# Fitting a minibinder to DNA polymerase III subunit chi

A surface that mixes exposed rings with charged side chains poses a chemical problem: a binder must cover the greasy parts without stranding the polar groups beside them. This site on DNA polymerase III subunit chi, from a gammaproteobacterium, was such a surface.

Target sequence: MSTQVEFLLLKSNEQWSATAIESLNKLYAQYERVLVVSENRQQLQQLDELLWHNSAKQFVPYSLDSECYSNSTSVLLTDAQPLKRRYNALLNIGAKMSQNPEQFRSIIELVSIDENDKEQARMHYKHYRHLGFQISHQQLD

Starting binder, 66 residues: LEELEERFAERLGGMTLEEIRADPDARAEYQRLLIEFRRAFRRETGNESLSAFEEYMREVEARFLR

Predicted complex (target, then binder):
């Protein structure tokens, strides 16, 4: 069984919020247990703000990894690279690749317009290809 | 679902969503209850639809939150 990876290539910083939310909702609907990763805690806090104000209409249960019952949630927002298989899908909103990507059935990586982020995404692509994952990408309008 | 609604009303009743967000204990209880509501909704109604669940939860919030 091969992991599916989708790279979503942003065309502007303004697309980040809508793209992150849509990607999370898609993964949650299909997999229910979704890990959202960024090494930048500011991005996690921004997503928390978005989920609280918008996701109340969709009632997706989520937690930041700092919360006391976070290990039982459906969607976990974290800067860590968890070693245990508790999640079926990964939304990577940061620049660092998961250390154990094979644990996921599906991975979505958001790629910003920043040239360093684009270069990191190219390295992730090469690694996923060596692992035999099914890879696709989409340039957003 | 009745037991979860009673717990929701007891623990969170009369609060606004912003008050819940600002209180770590209330915020944790809210998120925990969403998980339990989703599981109980599926079990008791047999309905897997996320949109049906969302409609139900909207009513629960309208009844108990400010």
């Amino acid at each position: 069984m091969s992991t599916q990876v989708e790279f979503l290539l942003l065309k502007s910083n303004e697309q980040w919020s809508a793209t992150a939310i849509e990607s999370l909702n898609k993964l949650y609907a299909q997999y229910e247990r979704v890990l959202v990763v960024s090494e930048n805690r500011q991005q996690l806090q921004q997503l928390d703000e978005l989920l609280w104000h918008n996701s109340a209409k969709q009632f997706v249960p989520y937690s930041l990894d700092s919360e006391c019952y976070s290990n039982s949630t459906s969607v976990l927002l974290t800067d860590a690279q968890p070693l245990k298989r508790r999640y079926n899908a990964l939304l990577n909103i940061g620049a660092k690749m998961s250390q154990n990507p094979e644990q996921f059935r599906s991975i979505i990586e958001l790629v910003s317009i920043d040239e360093n982020d684009k270069e990191q995404a190219r390295m992730h692509y090469k690694h996923y290809r060596h692992l035999g994952f099914q890879i696709s990408h989409q340039q957003l309008d | 679902l009745e037991e979860l609604e009673e717990r929701f009303a007891e623990r969170l009743g009369g609060m606004t969503l912003e008050e819940i967000r600002a209180d770590p204990d209330a915020r944790a209880e809210y998120q925990r209850l969403l998980i339990e509501f989703r599981r109980a909704f599926r079990r008791e109604t047999g309905n897997e639809s996320l949109s049906a669940f969302e409609e139900y939860m909207r009513e629960v919030e309208a009844r108990f939150l400010r």

All structures and outcomes here came from computation, not from experiments.

In the starting model, binder helices 2 and 3 surrounded the target's Trp52, near its acidic Asp48, Glu49 and Glu67. Helix 3 ran on past the target's Tyr62 and Pro61, and helix 4 lay against its Phe59. Each variant was made from the current lead and compared with it.

## 1. R21N

R21N appeared to have little effect on predicted binding, and the starting design remained the lead. The binder's Arg21, in helix 2, had formed salt bridges with the target's Asp48 and Glu49 and leaned on Trp52. Neutral Asn kept only the Trp52 contact. Those salt bridges may have been worth little, as is common where water competes for the charges.

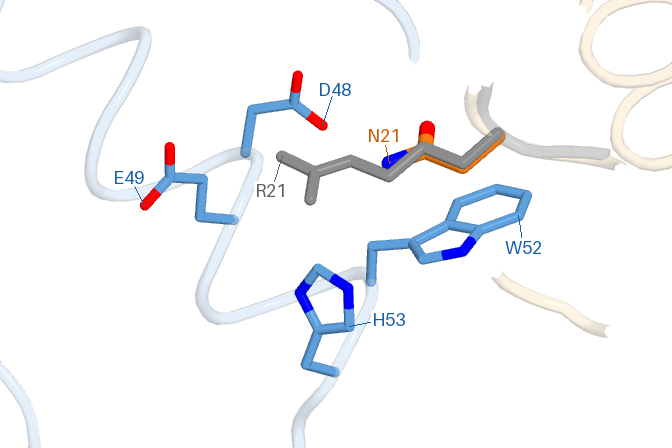
R21N near the target's Asp48, Glu49, Trp52 and His53, with the old side chain in gray, the new one in orange and target residues in blue. Only one of the repeated predictions is pictured each time, with dashes for its possible hydrogen bonds; the text follows the consensus of the predictions, so the two can differ.

## 2. Y30N

With Y30N, the binder was predicted to bind far less strongly, so the mutation was dropped. Tyr30, in binder helix 3, had rested against the target's Trp52, which Asn hardly reached. Hydrogen bonds appeared elsewhere, but the binder's Glu54 and Glu61 lost contact with the target's Phe59. A small amide was probably a poor substitute for a broad ring beside tryptophan.

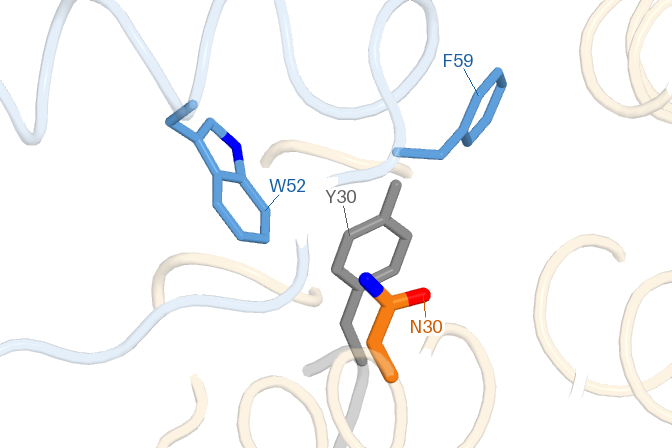
Y30N with the target's Trp52 and Phe59.

## 3. R21V, L34E and E54M

Next came R21V, L34E and E54M. Together they hurt predicted binding badly and were discarded. No reliable pose emerged, so the new contacts were unknown. One suspect was L34E, which put a charge where the binder's Leu34 had covered the target's nonpolar Phe59 and Pro61, but it was not tested alone.

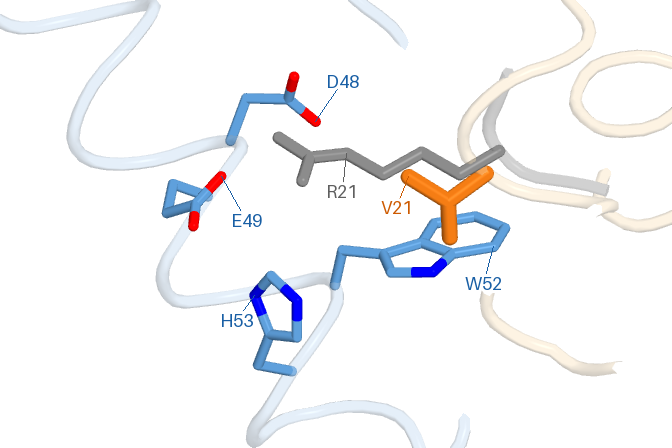
R21V, with the variant overlaid on the earlier design's pose, near the target's Asp48, Glu49, Trp52 and His53.

## 4. R27F, L34H and I35V

R27F, L34H and I35V, all in helix 3, appeared to impair modelled binding severely and were not kept. This variant could not be placed with confidence either. Phe could not reproduce the salt bridges from the binder's Arg27 to the target's Asp48 and Glu67, and His was more polar than the leucine it replaced. The blame could not be divided among the three.

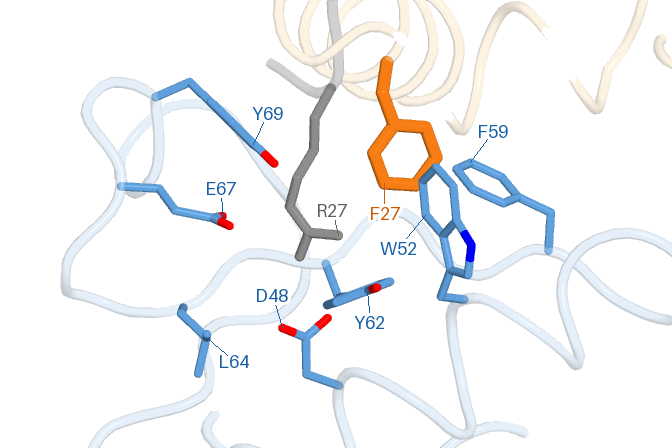
R27F amid the target's Asp48, Trp52, Tyr62 and Glu67.

## 5. E18D

With E18D, the binder was expected to bind about as strongly, and the lead stayed the same. Glu18, in binder helix 2, had hydrogen-bonded to and packed against the target's His53. Asp, one carbon shorter, only grazed it, suggesting that this contact contributed little.

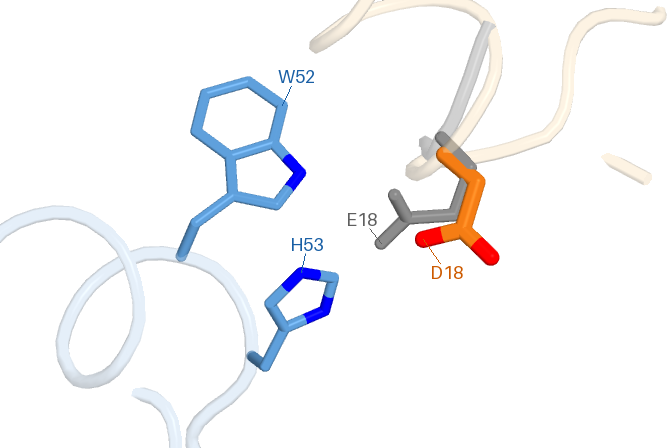
E18D beside the target's Trp52 and His53.

## 6. R42F, E54L and M57K

Consider R42F, E54L and M57K. They hurt predicted binding and were set aside. At binder position 42, Phe gave up a salt bridge to the target's Glu32 and found no stable partner. In helix 4, Leu54 touched the target's Lys57 and Gln58 but no longer Phe59. The binder's new Lys57 also left Phe59, hydrogen-bonding to the target's Ser55 backbone. Other binder residues moved onto that ring, apparently without making up for the losses.

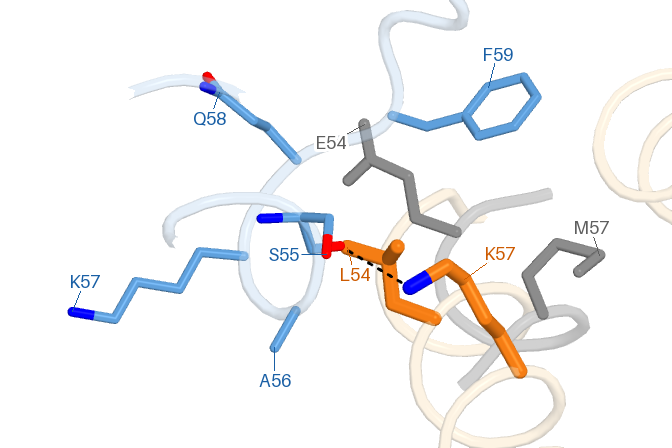
E54L and M57K along the target's loop from Ser55 to Phe59.

## 7. A28G, R32L and E54D

A28G, R32L and E54D appeared to improve predicted binding, and this variant became the current lead. In binder helix 3, Gly28 largely surrendered alanine's contact with the target's Tyr69, while Leu32 settled against that ring, which Arg had only brushed. In helix 4, Asp54 kept glutamate's contacts with the target's Gln58 and Phe59, touched Lys57, and hydrogen-bonded to the Phe59 backbone.

The binder's Arg27 also gained a hydrogen bond to the target's Tyr69, and its Arg58 one to the target's Lys57 backbone. Leucine's greasy surface and aspartate's shorter reach were both plausible contributors, but neither was isolated.

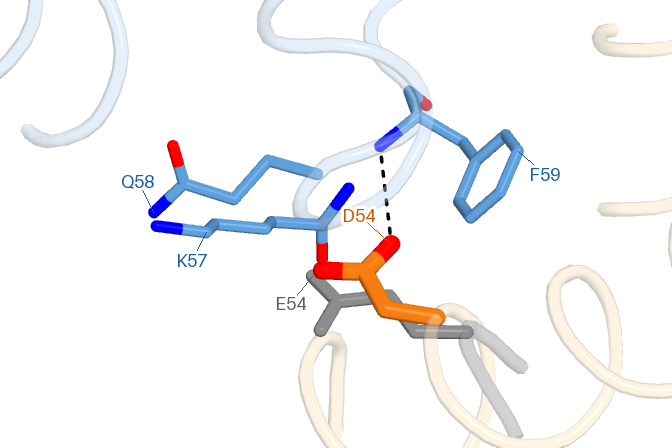
E54D with the target's Lys57, Gln58 and Phe59.

## 8. E18I, R27K and Q31R

Given E18I, R27K and Q31R, the binder was predicted to bind much more weakly, and the lead was unchanged. The binder's Ile18 lost the hydrogen bond to the target's His53. Lys27 kept the target's Glu67 and Trp52 but let go of Asp48 and Tyr69, perhaps because an amine cannot span as many partners as arginine's forked tip. Arg31 kept glutamine's bond to the target's Tyr62 backbone and added one to its side chain. Any of the three could have contributed to the decline.

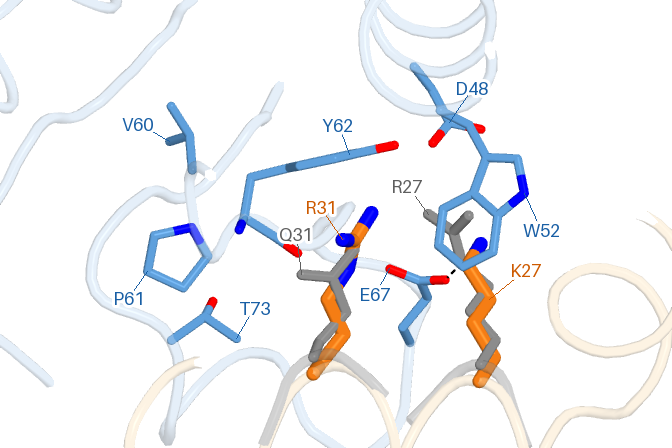
Q31R and R27K near the target's Asp48, Trp52, Tyr62 and Glu67.

## 9. Q31M, L34F and F53M

Now for Q31M, L34F and F53M, which weakened predicted binding and were not adopted. The binder's Met31 spread across the target's Trp52, Phe59, Pro61, Tyr62 and Tyr69, but could not make glutamine's hydrogen bond to the Tyr62 backbone. Phe34 kept leucine's partners, and Met53 lost a marginal contact with the target's Phe59. The binder's Asp54 and Met57 also stopped packing on that ring. Broader nonpolar contact in helix 3 may have come at the expense of fit elsewhere.

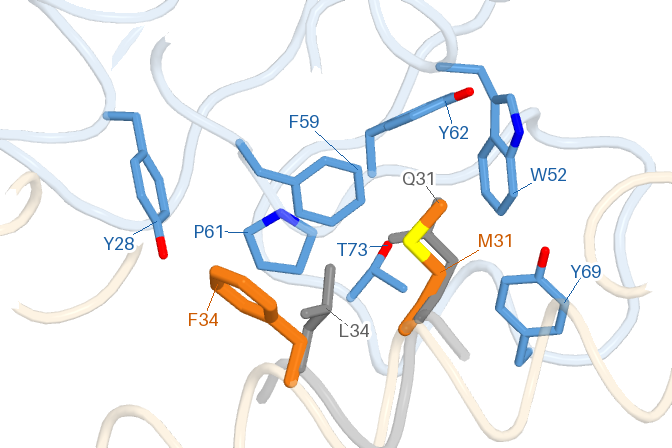
Q31M and L34F among the target's Trp52, Phe59, Pro61, Tyr62 and Tyr69.

## 10. I35V

I35V, this time alone, appeared to strengthen modelled binding and joined the current lead. The binder's Ile35 had touched the target's Pro61 and Thr73, while Val touched only Pro61. The contacts did not explain the gain, though losing a methyl group may have eased a tight fit. The result also suggested that valine had not been the main problem in variant 4.

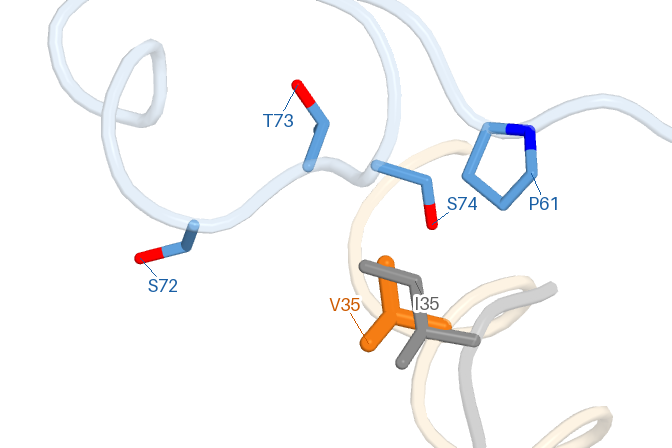
I35V near the target's Pro61, Ser72, Thr73 and Ser74.

## 11. V35H

With V35H, the binder was expected to bind less strongly, so Val stayed. His retained the target's Pro61, reached Thr73 and hydrogen-bonded to Ser74. In helix 4, however, the binder's Arg58 lost its hold on the target's Lys57. The bulkier ring may have shifted how the binder sat.

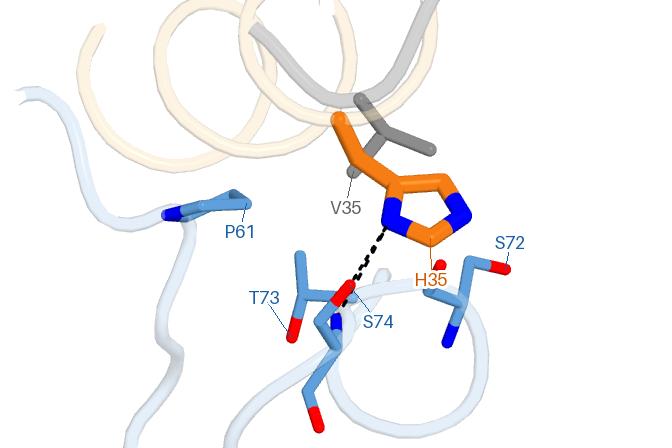
V35H beside the target's Pro61, Thr73 and Ser74.

## 12. L34K, F53I and M57E

Take L34K, F53I and M57E. They damaged predicted binding heavily and were rejected. The binder's Lys34 still lay on the target's Phe59 and Pro61, and its Glu57 on Phe59, while Ile53 made no lasting contact. The partners had hardly changed, but charged groups now sat where leucine and methionine had covered nonpolar surface. Stripping water from those charges was a likely cost.

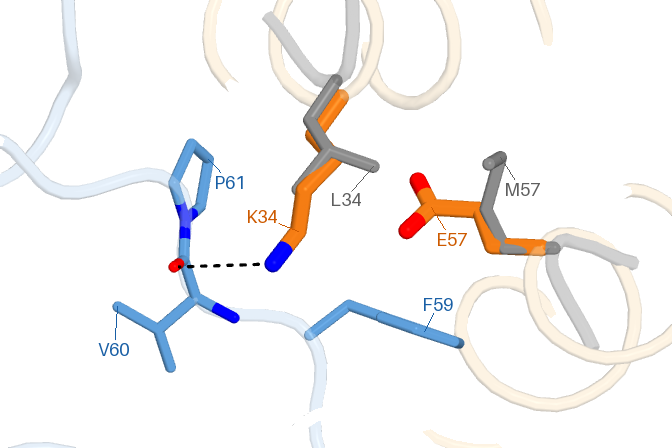
L34K and M57E against the target's Phe59, Val60 and Pro61.

## 13. E61D

E61D appeared to leave predicted binding about the same and was not carried forward. In the lead, the binder's Glu61 formed a salt bridge with the target's Lys57 and touched Phe59. The shorter Asp kept only the ring contact, so this salt bridge also seemed dispensable.

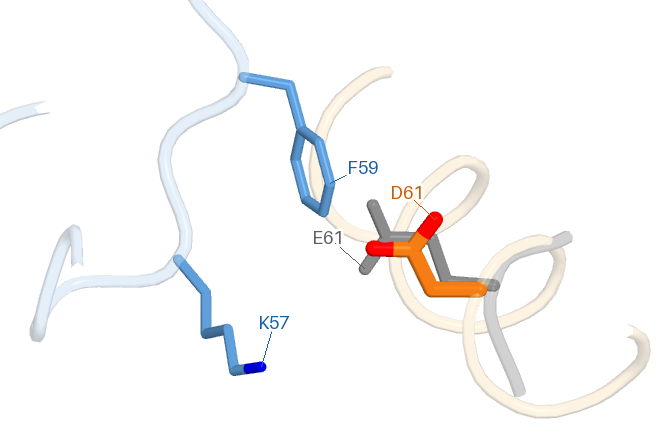
E61D with the target's Lys57 and Phe59.

## 14. E3A

With E3A, the binder was predicted to bind about as well, and the lead stood. Position 3 lay in binder helix 1, where neither Glu nor Ala had a steady contact with the target.

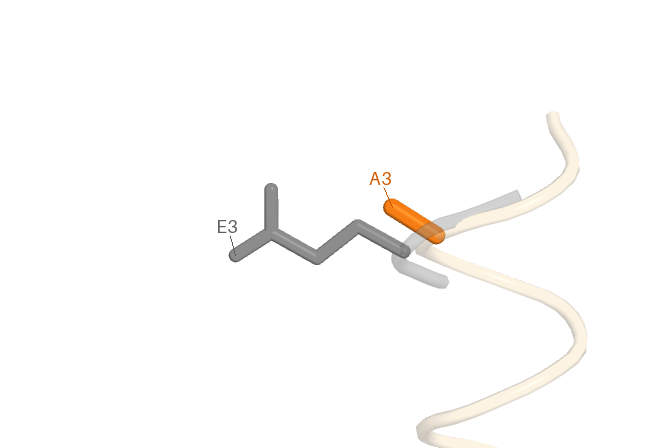
E3A, with no target residue close enough to draw.

## 15. Q31R

Then came Q31R by itself. It sharply reduced predicted binding, so Gln was retained. Like the binder's Gln31, Arg packed on the target's Tyr62 and bonded to its backbone. It also bonded to that side chain and touched Trp52, so the contacts alone did not account for the drop. A long, charged residue may have been costly to accommodate there. This mutation could have explained much of the decline in variant 8.

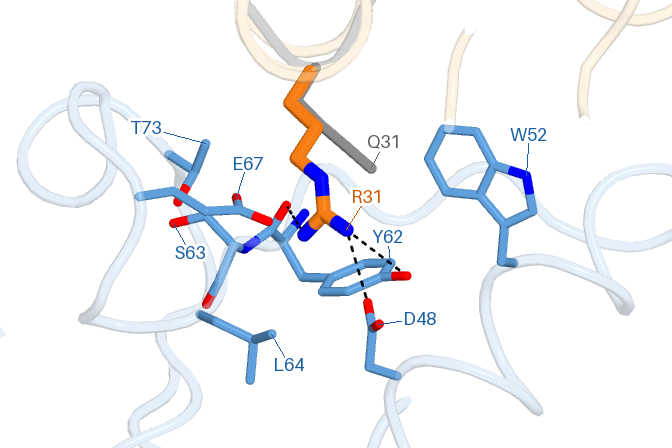
Q31R among the target's Asp48, Trp52, Tyr62 and Glu67.

## 16. Y30F, L32F and D54E

Y30F, L32F and D54E appeared to impair modelled binding and were left behind. The binder's Phe30 still packed against the target's Trp52. Phe32 lost leucine's contact with the target's Tyr69 and merely skimmed Ser72, while Glu54 lost aspartate's hydrogen bond to the Phe59 backbone. Both lost contacts had arrived in variant 7, which supported their value without separating their effects.

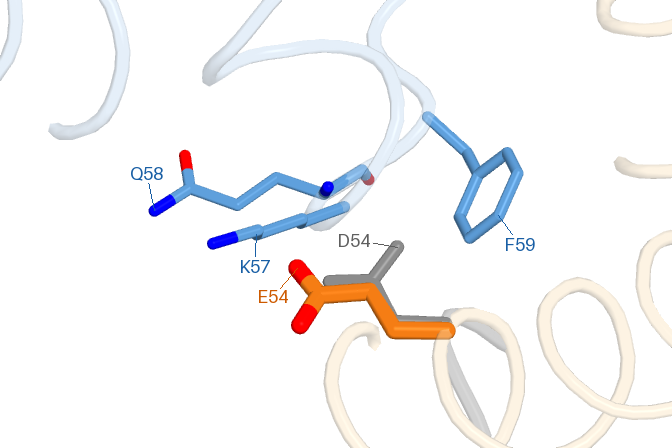
D54E beside the target's Lys57, Gln58 and Phe59.

## 17. E2R

With E2R, binding was expected to be essentially unchanged, and the lead remained in place. The mutation reversed a charge in binder helix 1, but neither side chain engaged the target in any lasting way.

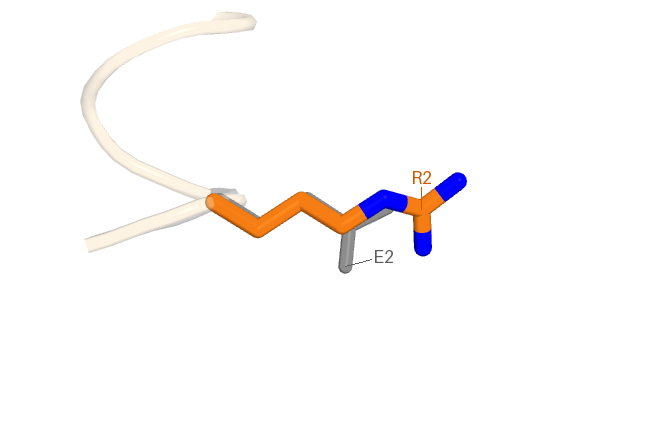
E2R, with no target residue near enough to show.

## 18. V35A

Consider V35A. It hurt predicted binding, and Val was kept. The binder's Ala35 still touched the target's Pro61, but its Arg58 lost the hydrogen bond to the target's Lys57 backbone, as it had with His35. With Ile and His larger and Ala smaller, valine seemed to offer the best-fitting volume of the four.

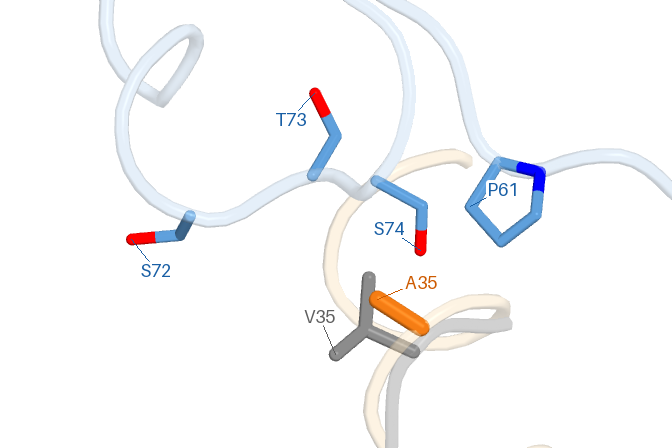
V35A near the target's Pro61, Ser72, Thr73 and Ser74.

## What this target wants from a binder

The best design was variant 10, carrying A28G, R32L, I35V and E54D. It had a confidently modelled interface and was predicted to bind far better than the start.

Final sequence: LEELEERFAERLGGMTLEEIRADPDARGEYQLLLVEFRRAFRRETGNESLSAFDEYMREVEARFLR

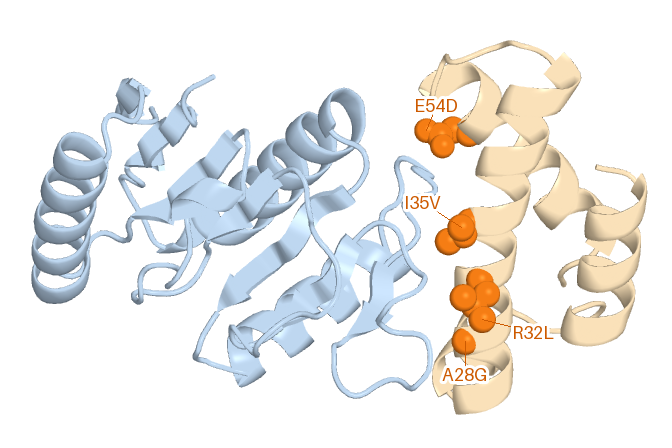
The final complex, with the target in pale blue, the binder in pale orange and side chains that differ from the start as orange spheres.

The predictions favored nonpolar cover for the target's exposed rings, cut to size. The clearest cases were the binder's aromatic Tyr30 against the target's Trp52 and its compact Val35 against Pro61. Combined mutations also pointed to binder Leu32 on the target's Tyr69, Leu34 on Phe59 and Pro61, and Met57 on Phe59.

Among polar residues, they favored the binder's neutral Gln31 at the target's Tyr62 backbone. With less direct evidence, they favored a short Asp54 at the Phe59 backbone and Arg27 bridging Asp48 and Glu67. Binder positions 18, 21 and 61 tolerated shorter polar residues, and positions 2 and 3 were indifferent to the changes tried.

The predictions argued against Asn at binder position 30, Arg at 31, anything tried at 35 other than Val, and probably charges at 34 and 57. Extra contacts were no guarantee of better predicted binding when the side chain making them had the wrong size or charge.